The starting design is a helical minibinder of 91 residues that rests mainly its first and third helices against an AlpA family phage regulatory protein from Burkholderia. Every structure and outcome described here reflects how a structure prediction model sees the interface, and none was measured in a laboratory.

Target sequence: MKPIYLDIESVSAAISLSPAVIHKLVRQEEFPKPRALSGRRVGWLTREIEEWAEARTPSEFLPPPNCGTGRRKANAHVPD

Starting binder sequence: SESEFNNLLDWYFVQWERAIEAGDYERAYNTMLEGLAELLPIALEIRKERLFNDMEYMFEFALEAAKRIGAEKEWRRLYRAFLRKRKKALQ

Here is the predicted structure of the unmutated complex.
Amino acid sequence: MKPIYLDIESVSAAISLSPAVIHKLVRQEEFPKPRALSGRRVGWLTREIEEWAEARTPSEFLPPPNCGTGRRKANAHVPD
Amino acid sequence: SESEFNNLLDWYFVQWERAIEAGDYERAYNTMLEGLAELLPIALEIRKERLFNDMEYMFEFALEAAKRIGAEKEWRRLYRAFLRKRKKALQ
Repeated sequence: MKPIYLDIESVSAAISLSPAVIHKLVRQEEFPKPRALSGRRVGWLTREIEEWAEARTPSEFLPPPNCGTGRRKANAHVPD
Repeated sequence: SESEFNNLLDWYFVQWERAIEAGDYERAYNTMLEGLAELLPIALEIRKERLFNDMEYMFEFALEAAKRIGAEKEWRRLYRAFLRKRKKALQ
């Protein structure tokens, strides 16, 4: 039976990212927002996670401009 | 437990976002400090590097709010203290 909601541990395991990195992606609007459930518990709709995963396309991967710079603002200035 | 750490961290990030959306940077900053204080004993007991790495992200979020309310000196003092505890715990 597929759960309707996934907790942070299940999401973290499913996409191989730590809880804090997941929240960084949420802040960057690159991952679905969690929903309040009960008390201090939040969760993600499984359908939204699946839709997000389907939007990842392997043929659209662009190499970064510089190796190791990550997903930060593109910056032509390189400190020496 | 590690599950307790993950659930608390998750909740504090959600509270942070609510404070930011409300424009309440003092509340956002204090939210992250409270989360760090609650999570640190758990991380020190478990001593997994990933837990400390996640707390460093919490410090990054806290810094964003600290800059807006002029609390960078306090943030830096707390971050340096955290790094000393992380180093000791993981040696």

Binder helix 1 runs past target I8 and E9, along the target helix that carries P19, A20, H23 and R27, and beside target R40, V42 and W44. Binder helix 3 meets that same target helix at A20, V21, K24 and R27, as well as S18 in the loop before it. Helix 2 adds a salt bridge from binder E38 to target R40. Each mutant is made from, and compared with, the best binder so far, called the incumbent.

The first mutant, L8A, shortens a leucine in binder helix 1 that lies against target R40. Predicted affinity increases, and the mutant becomes the incumbent. The alanine only grazes target R40, so added contact does not explain the gain. One possibility is that the smaller side chain leaves this loop arginine more room to settle among its other binder partners.

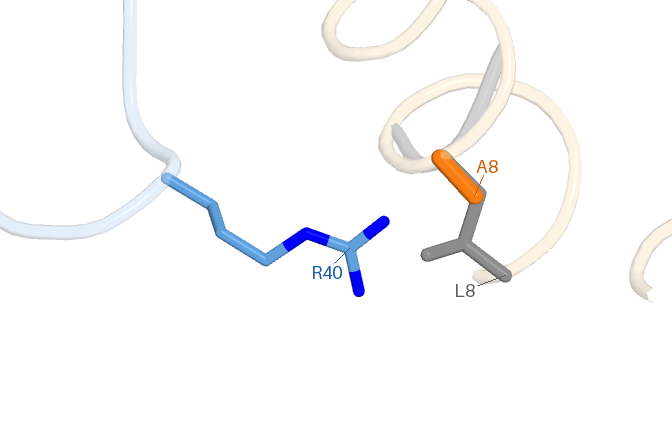
L8A beside target R40, with the old binder laid onto the new pose, the old side chain in gray, the new one in orange and the target residue in blue. Only one of the repeated predictions is pictured each time, with dashes for its possible hydrogen bonds; some don't hold up in repeat predictions, and the text doesn't count them.

F61E puts an acid in place of a helix 3 phenylalanine whose ring rests on target K24 and R27. The mutant is predicted to bind worse and is set aside. The glutamate forms a salt bridge with target R27, but the ring's packing is gone. Binder N6 also loses its contacts with target E9, and binder D54 its hydrogen bond to the backbone of target A20. An exposed charge pair seems a poor exchange for covering the long aliphatic stems of lysine and arginine.

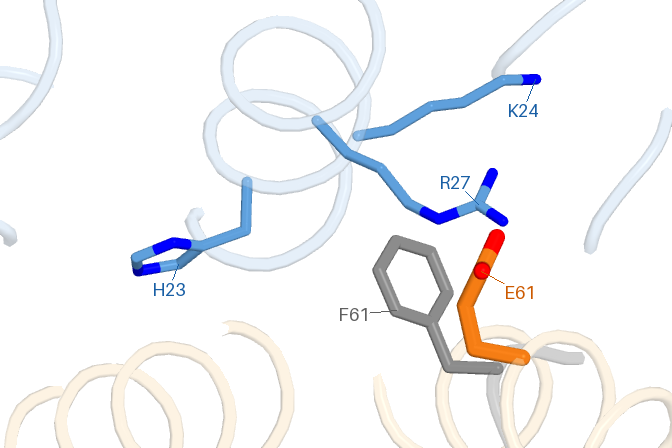
F61E with target H23, K24 and R27.

Binder L9, in helix 1, sits against target P19 and A20, and L9V replaces it with a shorter, β-branched residue. Predicted affinity is far lower, so the leucine stays. The model cannot place this mutant on the target with confidence, which leaves no new contacts to interpret. Valine may fall short of the nonpolar patch, and it is also less favorable in a helix.

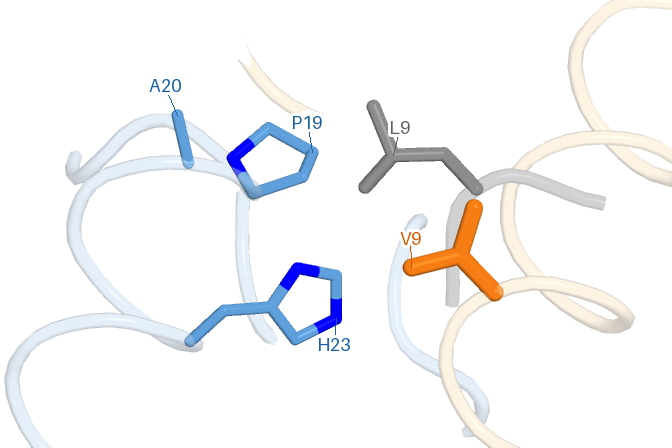
L9V with target P19, A20 and H23.

The substitution Y57R changes a helix 3 tyrosine that spans target A20, V21 and K24. By the model, this mutant is much less likely to bind, and it is dropped. No reliable binding arrangement emerges. Arginine probably cannot supply the broad aromatic face that covers these residues, and it would bring a positive charge close to target K24.

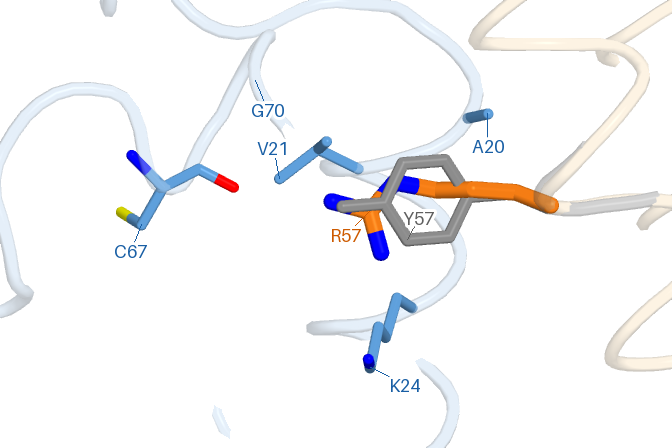
Y57R laid onto the earlier design's pose, with target A20, V21, K24, C67 and G70.

D10E adds a methylene to a helix 1 aspartate that touches target I8 and W44 and hydrogen bonds to target H23. Predicted affinity decreases sharply, leaving the incumbent in place. The mutant's position on the target is too uncertain to assign contacts. Because the charge is unchanged, the likely difficulty is fitting a longer side chain into a confined site.

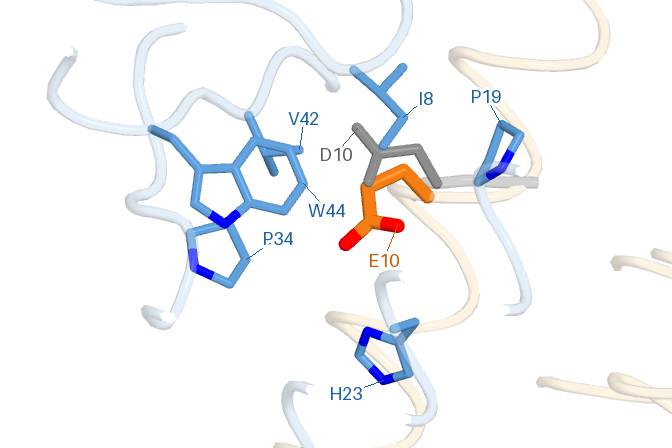
D10E among target I8, P19, H23, P34, V42 and W44.

In I20L, a helix 1 isoleucine that only brushes target R27 becomes its isomer. The result is lower predicted affinity, and the isoleucine is kept. Leucine's contact with target R27 is just as marginal, but binder F61 and E64 both lose their hold on that arginine, and binder D54 loses its bond to the backbone of target A20. The change in shape may act indirectly, by shifting how helix 3 meets the target.

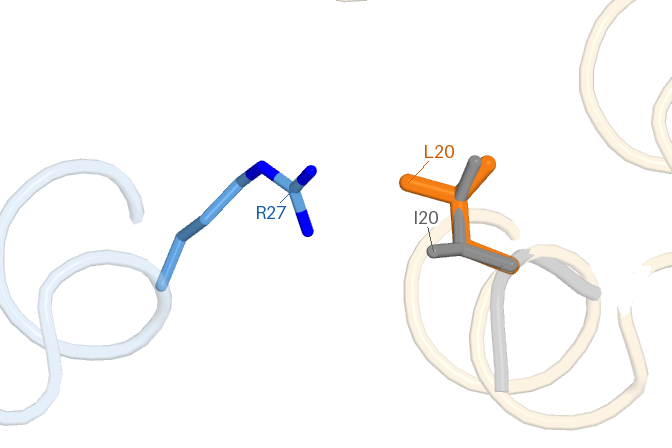
I20L next to target R27.

Y79L replaces a tyrosine in binder helix 4 that has no consistent contact with the target. Predicted affinity is essentially unchanged, and the substitution is not carried forward. The leucine finds no lasting partner either, as expected of a position outside the main binding face.

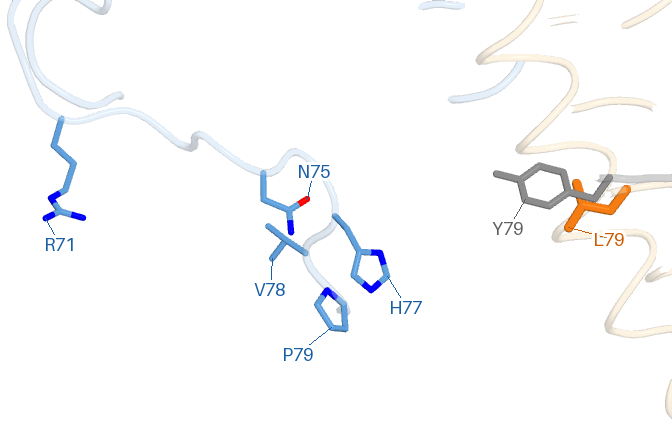
Y79L with target R71, N75, H77, V78 and P79.

K48S alters a lysine in the binder loop before helix 3, also without a regular partner on the target. This mutant is predicted to bind better, making L8A/K48S the incumbent. The serine does not engage the target, so the contacts offer no explanation. An effect on the loop's conformation or on the binder's overall charge is possible.

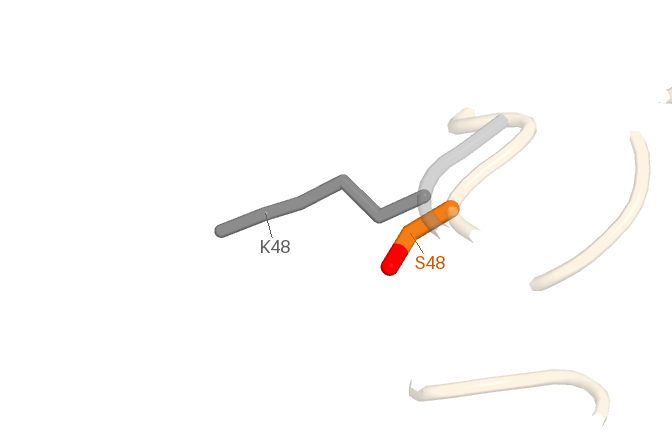
K48S, with no target residue near enough to be drawn.

D10S returns to the helix 1 aspartate, which in the incumbent lies against target I8, V42 and W44 and hydrogen bonds to target H23. Predicted affinity increases greatly, and L8A/D10S/K48S takes over as the incumbent. Serine keeps the hydrogen bond and fits against target I8 and H23, though it no longer reaches target V42 or W44. A small neutral hydroxyl plausibly satisfies the histidine without the cost of burying a carboxylate among hydrophobic side chains. That reading also fits the poor showing of the longer, equally charged glutamate.

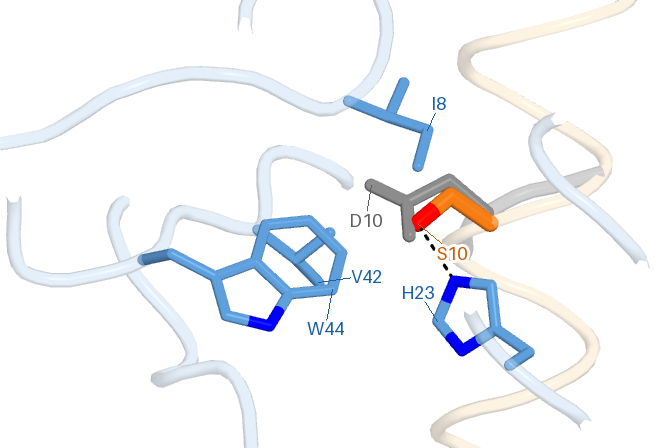
D10S with target I8, H23, V42 and W44.

One helical turn along, binder F13 covers target A20 and H23, and F13H gives it a smaller, more polar ring. The model rates the mutant less likely to bind, so it is not kept. The new histidine still meets target H23 but leaves target A20, and the bond from binder D54 to that alanine's backbone also disappears. The larger nonpolar ring of phenylalanine appears better suited to spanning both target residues.

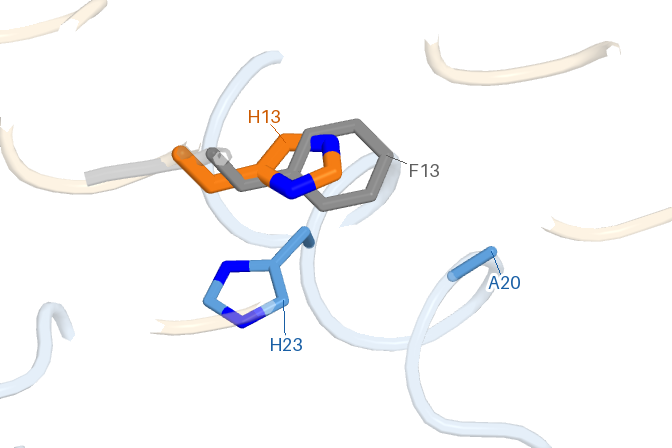
F13H with target A20 and H23.

E4D shortens an acidic residue near the start of binder helix 1 that makes no sustained contact with the target. The mutant is predicted to bind about as well as the incumbent, which stands. Aspartate likewise stays clear of the interface and preserves the charge, so the target probably meets much the same surface.

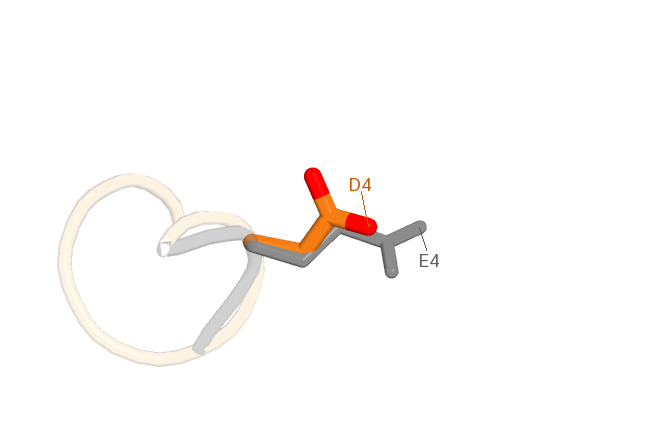
E4D, with no target residue within drawing range.

S10F places a large aromatic group where the binder's serine touches target I8 and hydrogen bonds to target H23. Predicted affinity is much lower, and serine is retained. The ring reaches widely, to target I8, P19, I22, H23, P34, V42 and W44, but the hydrogen bond is gone. Binder N6 also parts from target E9, and binder L9 from target P19. The bulk seems to pry the neighboring stretch of helix 1 out of place. Taken with glutamate, this suggests a size limit at the site and shows how one side chain can gain contacts at the expense of the whole interface.

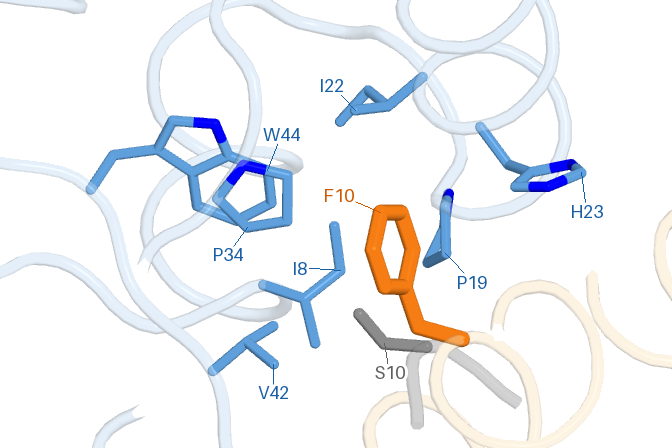
S10F among target I8, P19, I22, H23, P34, V42 and W44.

In helix 3, binder D54 rests on target A20 and hydrogen bonds both to its backbone and to target S18. D54L substitutes a nonpolar side chain of similar shape. This mutant is predicted to bind far worse and is discarded. Leucine touches target P19 and A20 but makes neither hydrogen bond, while binder N6 loses target P19 and binder L9 loses both target P19 and A20. The aspartate probably caps the start of the target helix, where backbone amides need an acceptor, and leucine may also crowd helix 1 away.

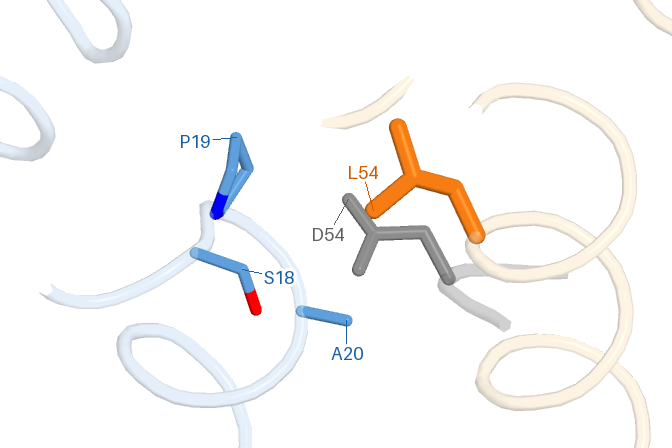
D54L with target S18, P19 and A20.

W11Y exchanges one aromatic residue for another at a helix 1 position that leans on target R40. Predicted affinity stays about level, and the incumbent keeps its tryptophan. Tyrosine lies against the same arginine, which suggests that either ring offers an adequate surface.

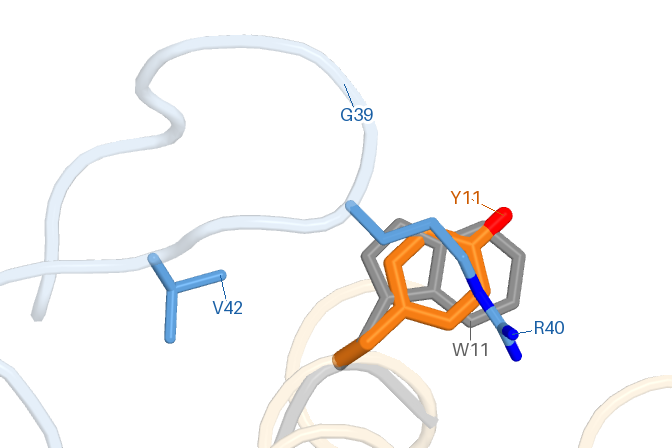
W11Y with target G39, R40 and V42.

E64L removes the charge from a helix 3 glutamate that forms a salt bridge with target R27. There is no clear change in predicted affinity, and the substitution is not adopted. The leucine has no persistent target contact, so the salt bridge appears dispensable. It may be largely exposed to solvent, and binder E17 offers the same arginine another acidic partner.

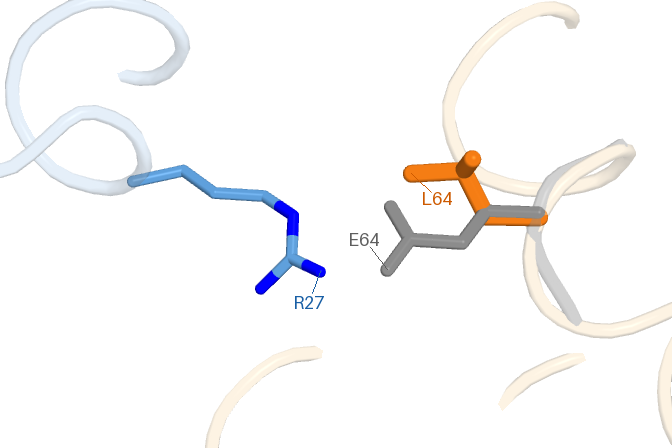
E64L beside target R27.

F13V puts a short, branched side chain in place of the helix 1 ring that lies across target A20 and H23. Predicted affinity decreases steeply, and phenylalanine remains. Like histidine, valine keeps contact with target H23 and loses target A20. The contacts do not explain why its penalty is larger, but losing the ring altogether and placing a β-branched residue in a helix may both contribute.

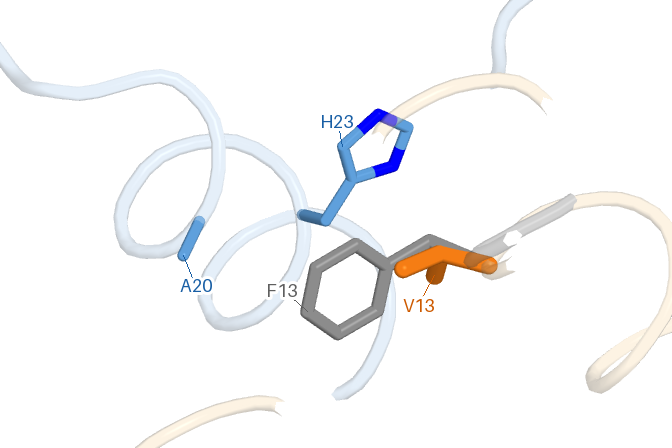
F13V with target A20 and H23.

The best design of the series is L8A/D10S/K48S, which has a confidently modelled interface and far higher predicted affinity than the starting design. Of its substitutions, D10S gives the largest step.

Final binder sequence: SESEFNNALSWYFVQWERAIEAGDYERAYNTMLEGLAELLPIALEIRSERLFNDMEYMFEFALEAAKRIGAEKEWRRLYRAFLRKRKKALQ

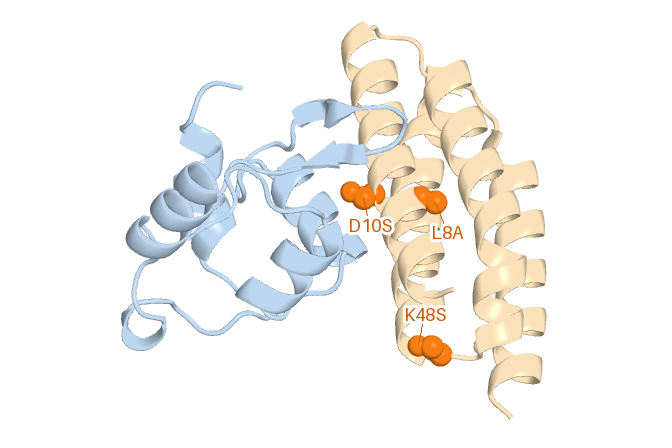
The whole final complex, with the target in pale blue, the binder in pale orange and the side chains changed by L8A/D10S/K48S as orange spheres.

The predictions favor a binder that grips the target segment from S18 to R27 between two helices. Binder L9, F13, Y57 and F61 supply the packing, with a leucine reaching target P19 and A20 and aromatic rings covering target A20, V21, H23 and the stems of K24 and R27. Two polar binder positions complete this core. Position 10 does best with a small, neutral residue that hydrogen bonds to target H23, and position 54 with an acceptor such as aspartate for target S18 and the backbone of target A20.

The rim is more permissive in the model. Near target R40, alanine is preferred to leucine at binder position 8, and either tryptophan or tyrosine serves at position 11. The salt bridge from binder position 64 is optional, and positions 4 and 79 tolerate the substitutions tried. Residues with little or no target contact can still matter, with serine favored over lysine at binder position 48 and isoleucine over leucine at position 20. On the binder's central face, the predictions argue against bulk or negative charge at position 10, smaller side chains at 9 and 13, charged replacements for the rings at 57 and 61, and a nonpolar residue at 54.